Q: The target is a bacterial carrier domain-containing protein: MKHEQLVREFFARNAASSLPEGQDGLDVYYLDAGLIDSFGIVTMISDFESALGITFTAEDMQSYEFQTVGGLIGILDRLAASSAA

The starting binder is a nanobody, numbered sequentially along its chain: EVQLQESGGGLVQAGGSLRLSCAASGSISSSYIMGWYRQAPGKQREVVAVIDSEGSTRYVDSVKGRFTISRDNAKNTVYLQMNSLKPEDTAVYYCNVLNLGPPPTREWGKGTLVTVSS

Co-folded model of the target and the binder:
Amino acid sequence: MKHEQLVREFFARNAASSLPEGQDGLDVYYLDAGLIDSFGIVTMISDFESALGITFTAEDMQSYEFQTVGGLIGILDRLAASSAA
Amino acid sequence: EVQLQESGGGLVQAGGSLRLSCAASGSISSSYIMGWYRQAPGKQREVVAVIDSEGSTRYVDSVKGRFTISRDNAKNTVYLQMNSLKPEDTAVYYCNVLNLGPPPTREWGKGTLVTVSS
């Protein structure tokens, strides 16, 4: 997971509570109840698209993966790899 | 399904003003964030100003004090009042809605060009 630290630092700056370490943190459903607010979600999408030169697709945003911290990292890794190729 | 229509772009001299409008057609959920992004030639699209379903607003620092986002709920329309325009504000301005329901969905307008001449 190439972008785990980037994602964890985002949540450290923007989330109402800290993520658990290890796999438990990766399994967090951050879109559910209150971890980040609506501006936090806008910021998340905008910051990652800008920093990595990527664009989330509608399919990505609607996926199971987009709902969890670990799944989000996986999407970023895939999109960043496609953009660099 | 939501469709967004921008208007109000154009050519203006530095120091001038423009007002952008974004009319939403279709249903907007009770939990959303709408706003304006811009993309200058050769640059990444950036957030300019956003307003949420509760009326709270945020701005990028470079436009604070010059731009004001507002909403008319009766018309389902978001406005961006742009004052004291500078050449570096030149960009295509896009309206955006992020519906926060699970799953989140994102819709973009087609964009409206703003050109600020010196």
């Amino acid at each position: 997971m190439k972008h785990e630290q980037l994602v964890r630092e985002f949540f450290a700056r923007n989330a109402a509570s800290s993520l658990p370490e290890g796999q438990d943190g990766l399994d967090v459903y951050y879109l559910d109840a209150g971890l980040i607010d609506s501006f936090g979600i806008v910021t998340m999408i905008s910051d990652f698209e800008s920093a990595l030169g990527i664009t989330f697709t509608a399919e990505d945003m609607q996926s199971y993966e987009f709902q969890t911290v670990g799944g989000l990292i996986g999407i970023l890794d895939r999109l960043a790899a496609s953009s660099a190729a | 399904e939501v469709q967004l229509q921008e208007s109000g772009g154009g050519l203006v001299q530095a120091g001038g003003s423009l007002r952008l409008s974004c009319a939403a057609s279709g249903s907007i959920s009770s939990s959303y964030i709408m706003g304006w992004y811009r993309q200058a030639p050769g640059k990444q699209r950036e957030v300019v100003a956003v307003i949420d379903s509760e009326g709270s607003t945020r701005y990028v620092d470079s436009v604070k004090g010059r731009f004001t986002i507002s909403r008319d709920n009766a018309k389902n329309t978001v406005y961006l009042q742009m004052n004291s325009l500078k050449p570096e504000d030149t960009a295509v301005y896009y309206c955006n809605v992020l519906n926060l329901g699970p799953p989140p969905t994102r819709e973009w307008g087609k964009g409206t060009l703003v050109t600020v001449s010196s």

A: All structures and binding effects here are computed predictions, with nothing measured in a laboratory.

Q: Do the binder edits Asp52 to Asn, Pro104 to Ile and Thr105 to Tyr push predicted affinity up or down?

A: Up, and this design becomes the parent. In CDR2, Asn52 keeps the packing against target Phe39 and adds a hydrogen bond to target Ser38. In CDR3, Ile104 retains target Phe66 but loses Leu31, while position 105 still only grazes target Gln62. The new bond may help, but the edits come together.

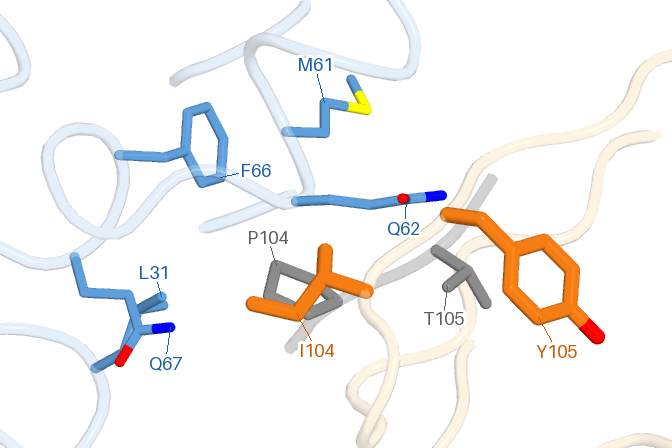
Pro104 to Ile and Thr105 to Tyr near target Leu31, Gln62 and Phe66, with old side chains gray, new ones orange and the target blue. Dashes in these pictures mark polar contacts in a single prediction; a bond that most other predictions lack is treated as absent in the text.

Q: Say whether Asn52 to Met hurts or helps predicted binding.

A: It hurts greatly. Methionine gives up the bond to target Ser38 and the packing on Phe39, and binder Ser56, Leu100 and Ile104 lose contacts too. A long, nonpolar side chain seems ill suited here.

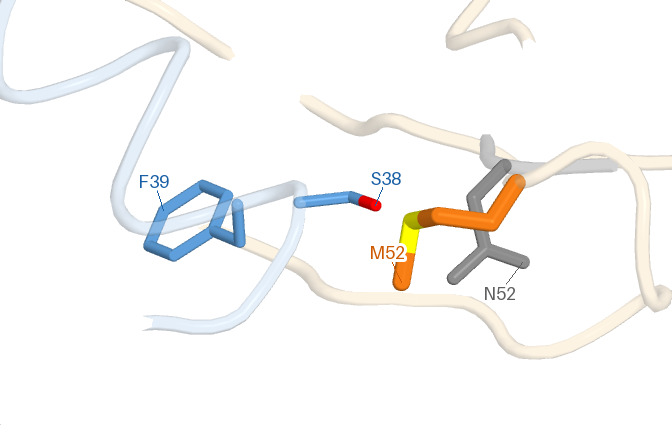
Asn52 to Met beside target Ser38 and Phe39.

Q: Rate Thr57 to Ala with Pro103 to Gly: helps, hurts or neutral?

A: Predicted to help, making this the new parent. Position 57 stays at the fringe of target Phe39, and Gly103 makes only light contact. However, the backbones of binder Pro102 and Ile104 now hydrogen-bond to target Gln67 and the Met61 backbone, respectively. Glycine's flexibility may let CDR3 settle closer.

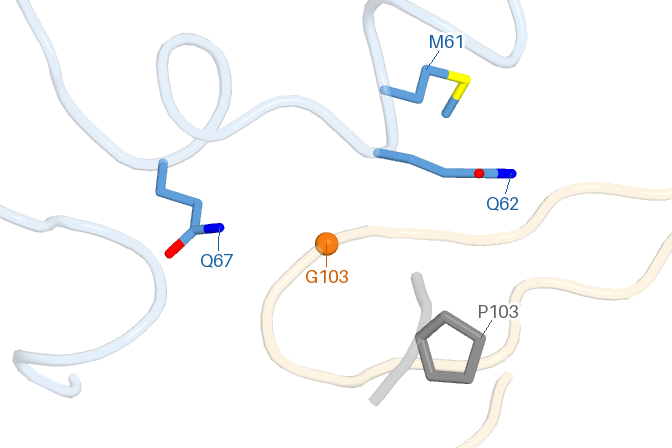
Pro103 to Gly near target Met61, Gln62 and Gln67, with the old binder laid onto the new pose.

Q: Which way does predicted affinity move with Val50 to Leu, Arg58 to Met and Leu100 to Trp?

A: Down. Leu50 reaches target Val42 as well as Phe39, Met58 stays on Phe39, and Trp100 covers target Ser38 and Ile41 as leucine did. These contacts do not explain the drop.

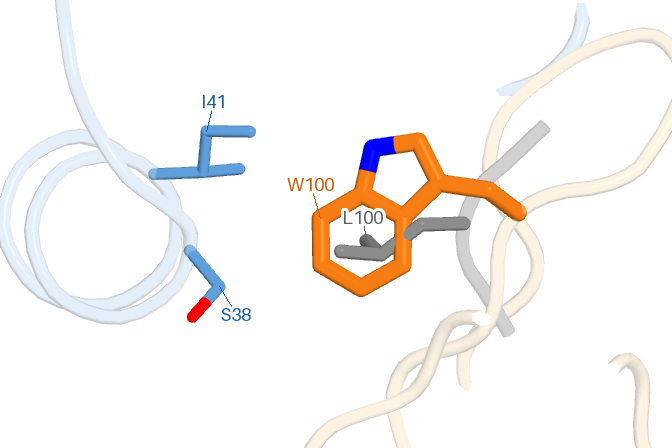
Leu100 to Trp beside target Ser38 and Ile41.

Q: Do Tyr105 to Trp and Arg106 to Gln hurt or help?

A: They hurt badly in the prediction. Arg106, in CDR3, forms a salt bridge with target Glu49, hydrogen-bonds to the target Phe56 backbone and packs on Met61. Neutral glutamine keeps only the packing. Trp105 remains peripheral, and the backbone bonds from binder Pro102 and Ile104 disappear.

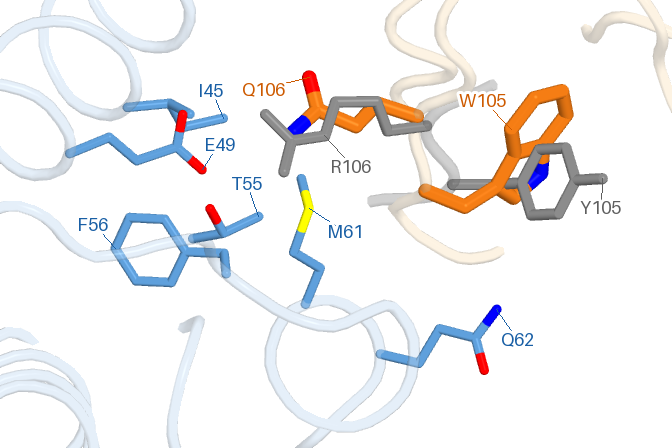
Arg106 to Gln and Tyr105 to Trp near target Glu49, Phe56, Met61 and Gln62.

Q: How do you rate Ala57 to Ser, Tyr105 to Phe and Arg106 to Met?

A: Very harmful to predicted binding. Positions 57 and 105 hardly engage the target before or after. Met106 rests on target Ile45 and Met61, but that packing probably cannot replace arginine's salt bridge and hydrogen bond.

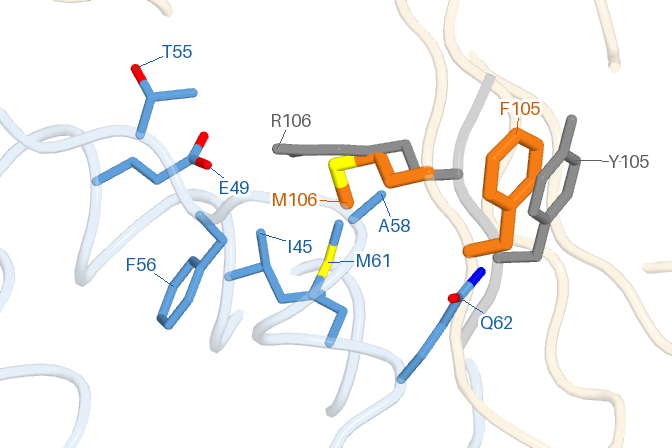
Arg106 to Met and Tyr105 to Phe near target Ile45, Glu49, Met61 and Gln62.

Q: Up or down for Ile33 to Leu, Arg58 to Ser and Leu100 to Ile?

A: Neither, it seems: predicted affinity is about level, and the parent stays. Leu33, in CDR1, keeps target Ser38 but loses Val42. Ser58 and Ile100 preserve their predecessors' contacts, suggesting some tolerance at these positions.

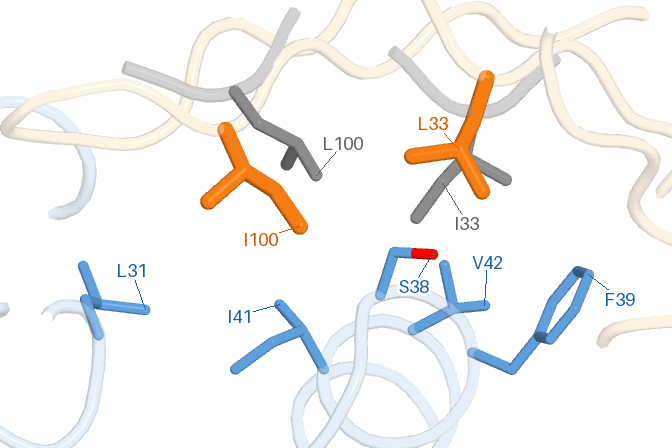
Leu100 to Ile and Ile33 to Leu near target Ser38, Ile41 and Val42.

Q: Say whether returning Asn52 to Asp hurts or helps.

A: It hurts predicted binding. Aspartate still packs on target Phe39 but loses the bond to Ser38, and binder Pro102 loses its bond to target Gln67. The side chains are similar in size, so this lone edit suggests that the neutral amide, which can donate a hydrogen bond, is what matters.

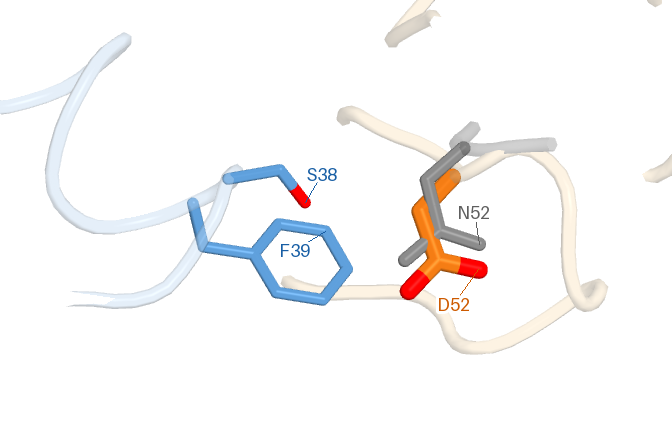
Asn52 to Asp beside target Ser38 and Phe39.

Q: Rate Ile33 to Phe.

A: It hurts, with a large predicted loss. The ring adds target Phe39 to Ser38 and Val42, and binder Arg58 gains a salt bridge with target Asp37. But CDR3 loses its backbone bonds and Leu100's contact with target Ile41. The extra bulk may shift the whole binder.

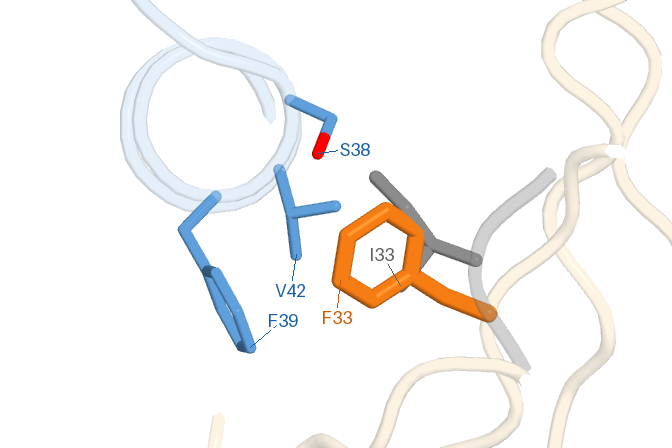
Ile33 to Phe among target Ser38, Phe39 and Val42.

Q: Do Val50 to Ile and Leu98 to Pro raise or lower predicted affinity?

A: They lower it sharply. In the parent, Val50 packs on target Phe39, and Leu98 skims target Val42, Ile45 and Met61. The new design has no reliable placement, so its contacts are unknown. Proline might distort the base of CDR3, but that is conjecture.

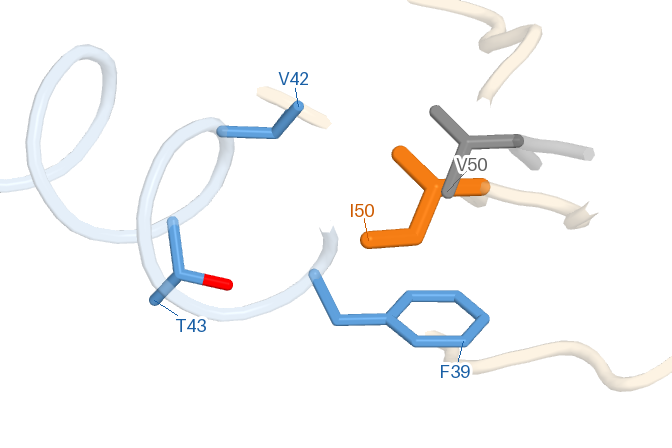
Val50 to Ile near target Phe39, Val42 and Thr43.

Q: Would Leu100 to Ala with Gly103 to Arg hurt or help?

A: Hurt, by the prediction. Ala100 still meets target Ser38 and Ile41, with less surface to offer. Arg103 merely brushes target Gln62, and binder Ile104 loses its backbone bond to target Met61. Reduced packing or a less flexible loop could be responsible.

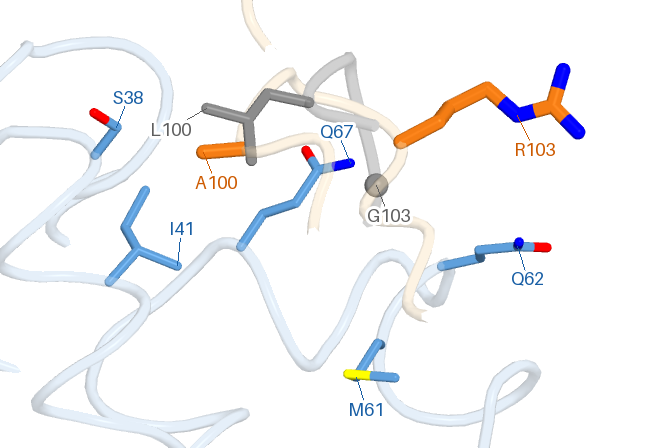
Leu100 to Ala and Gly103 to Arg near target Ser38, Ile41, Met61 and Gln62.

Q: Helps, hurts or neutral: Ser56 to Thr, Leu100 to Ile and Arg106 to Ser?

A: Predicted to hurt. Thr56 and Ile100 keep the old contacts. Ser106 loses the links to target Glu49 and Phe56 and scarcely reaches Met61, making it the likeliest cause.

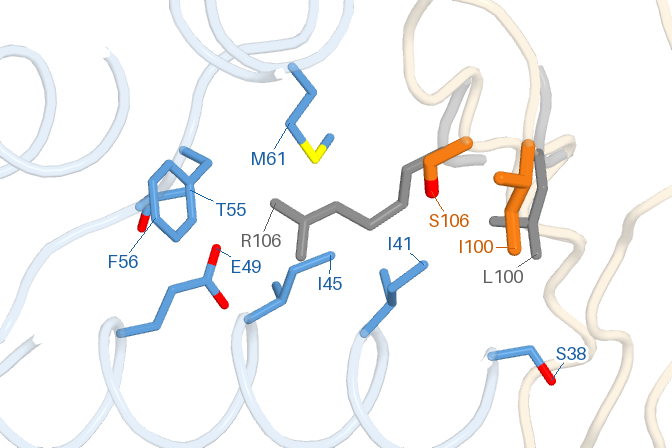
Arg106 to Ser and Leu100 to Ile near target Ile41, Glu49, Phe56 and Met61.

Q: Which way does Val50 to Trp push predicted affinity?

A: Far down. Tryptophan extends from target Phe39 to Val42, while binder Pro102 loses its bond to target Gln67. The large ring may crowd a site better suited to valine.

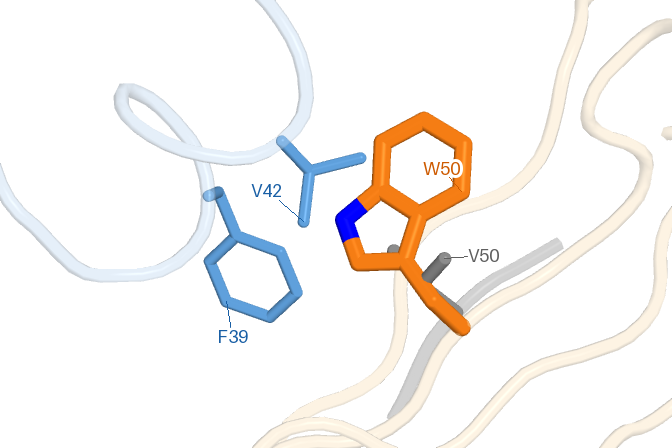
Val50 to Trp against target Phe39 and Val42.

Q: Say whether Ile33 to Pro with Pro102 to Asn hurts or helps.

A: Predicted binding suffers heavily. Pro33 keeps target Ser38 and Val42, but Asn102 has no lasting contact where proline's backbone bonded to target Gln67. Binder Ile104 and Arg106 also loosen from target Met61. Either edit could reshape its loop.

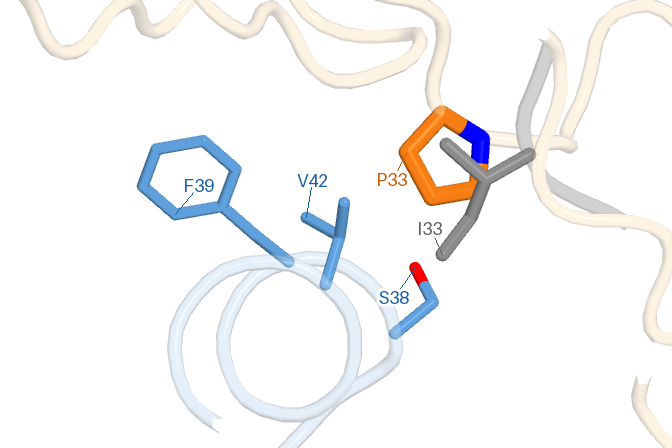
Ile33 to Pro near target Ser38, Phe39 and Val42.

Q: What is your rating for Asn99 to Gln?

A: It helps in the prediction and becomes the parent. Neither side chain makes steady contact with the target, so the effect is probably indirect. The binder's framework Gln44 gains a hydrogen bond to the target Ser50 backbone, and binder Leu98 and Tyr105 settle against target Val42 and Gln62. Meanwhile, Leu100 leaves target Ser38, and Pro102 loses its bond to Gln67.

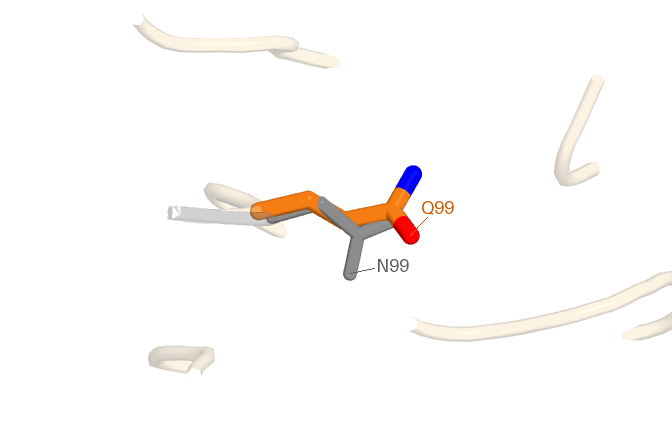
Asn99 to Gln, with no target residue close enough to draw.

Q: Does predicted affinity rise or fall with Leu100 to Phe, Ile104 to Leu and Arg106 to Lys?

A: It falls steeply. Phe100 adds target Ser38, and Leu104 trades packing on target Met61 for Ile41. Lys106 keeps the positive charge yet loses the bonds to target Glu49 and Phe56, suggesting that arginine's reach and shape matter. Binder Gln44 also parts from target Ser50.

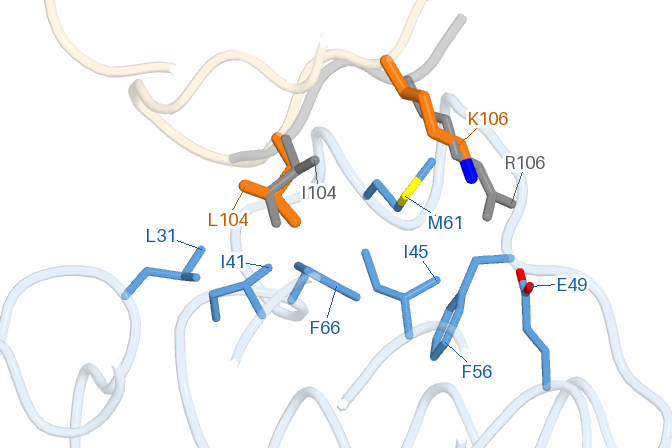
Ile104 to Leu and Arg106 to Lys near target Ile41, Glu49, Phe56, Met61 and Phe66.

Q: Do Val50 to Leu, Asn52 to Gly and Leu100 to Lys hurt or help?

A: They hurt predicted binding. Leu50 again adds target Val42. Lys100 leaves target Ile41 for a salt bridge with Asp32, along with packing on Leu31 and a bond to its backbone. Gly52 forfeits the bond to target Ser38 and most contact with Phe39, which may outweigh those gains.

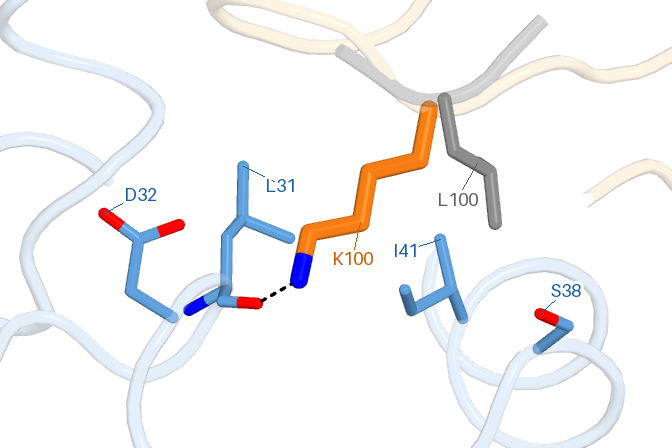
Leu100 to Lys near target Leu31, Asp32 and Ile41.

Q: Rate Arg58 to Met on its own.

A: Neutral in the prediction, so the parent stays. Methionine keeps target Phe39 and adds Val42. Charge seems dispensable here, which points to Leu50 or Trp100 as the trouble in the earlier design containing Met58.

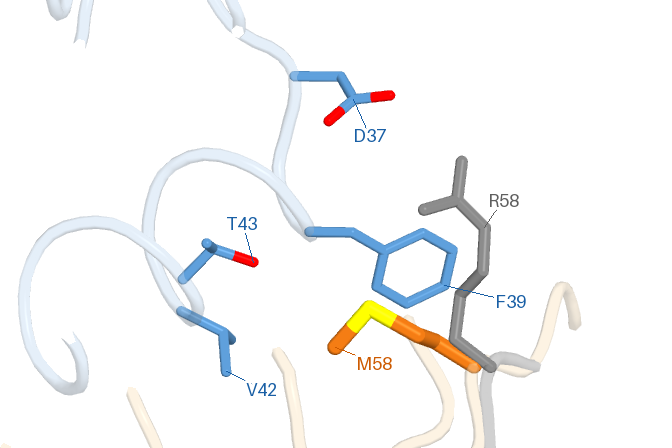
Arg58 to Met near target Asp37, Phe39 and Val42.

Q: Up or down for Ala57 to Tyr, Pro102 to Tyr and Arg106 to Tyr?

A: Predicted affinity is far down. Positions 57 and 102 remain marginal. Tyr106 lies against target Ile45 and Met61, much as methionine did, and likewise loses the bonds to Glu49 and Phe56, the probable cause.

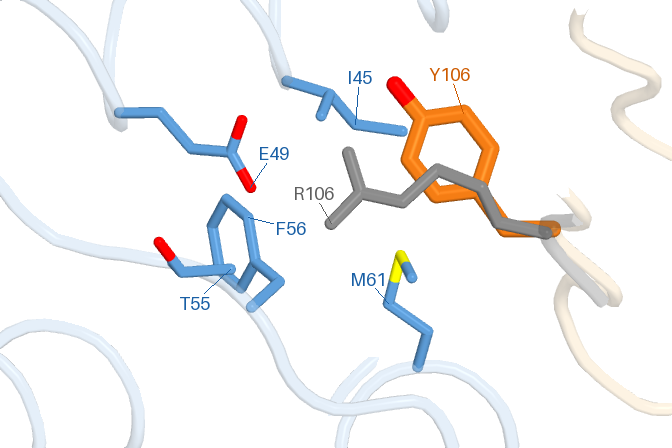
Arg106 to Tyr near target Ile45, Glu49, Phe56 and Met61.

Q: Which design is best overall?

A: The one carrying Asn52, Ala57, Gln99, Gly103, Ile104 and Tyr105. It is predicted to bind far better than the start, with a confidently modelled interface.

Its sequence is: EVQLQESGGGLVQAGGSLRLSCAASGSISSSYIMGWYRQAPGKQREVVAVINSEGSARYVDSVKGRFTISRDNAKNTVYLQMNSLKPEDTAVYYCNVLQLGPGIYREWGKGTLVTVSS

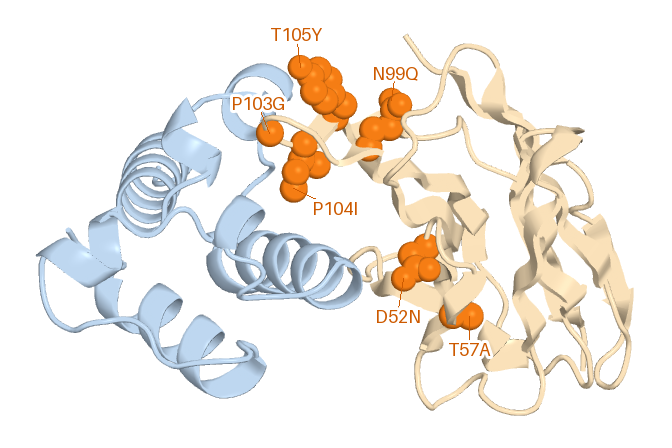
The final complex, with the target pale blue, the binder pale orange and side chains that differ from the start as orange spheres.

Q: What does this target want from a binder?

A: Around target Ser38, Phe39 and Val42, the predictions favor a neutral amide at binder position 52 and modest hydrophobic side chains such as Ile33 and Val50. Binder Ser56 and Arg58 also pack on Phe39, though position 58 tolerates uncharged replacements.

In CDR3, they favor arginine at 106, bonded to target Glu49 and the Phe56 backbone. Every design replacing it does worse, although each carries other edits. Binder Leu98 and Leu100 supply aliphatic packing on target Val42 and Ile41, and Ile104 sits against target Leu31, Met61 and Phe66 while bonding to the Met61 backbone. Gly103 and Gln99 appear to help position the loop, and framework Gln44 adds polar contact with target Ser50.

The predictions argue against large aromatics at binder positions 33 and 50, against replacing Asn52, and against trading Arg106's polar bonds for hydrophobic packing or for charge alone.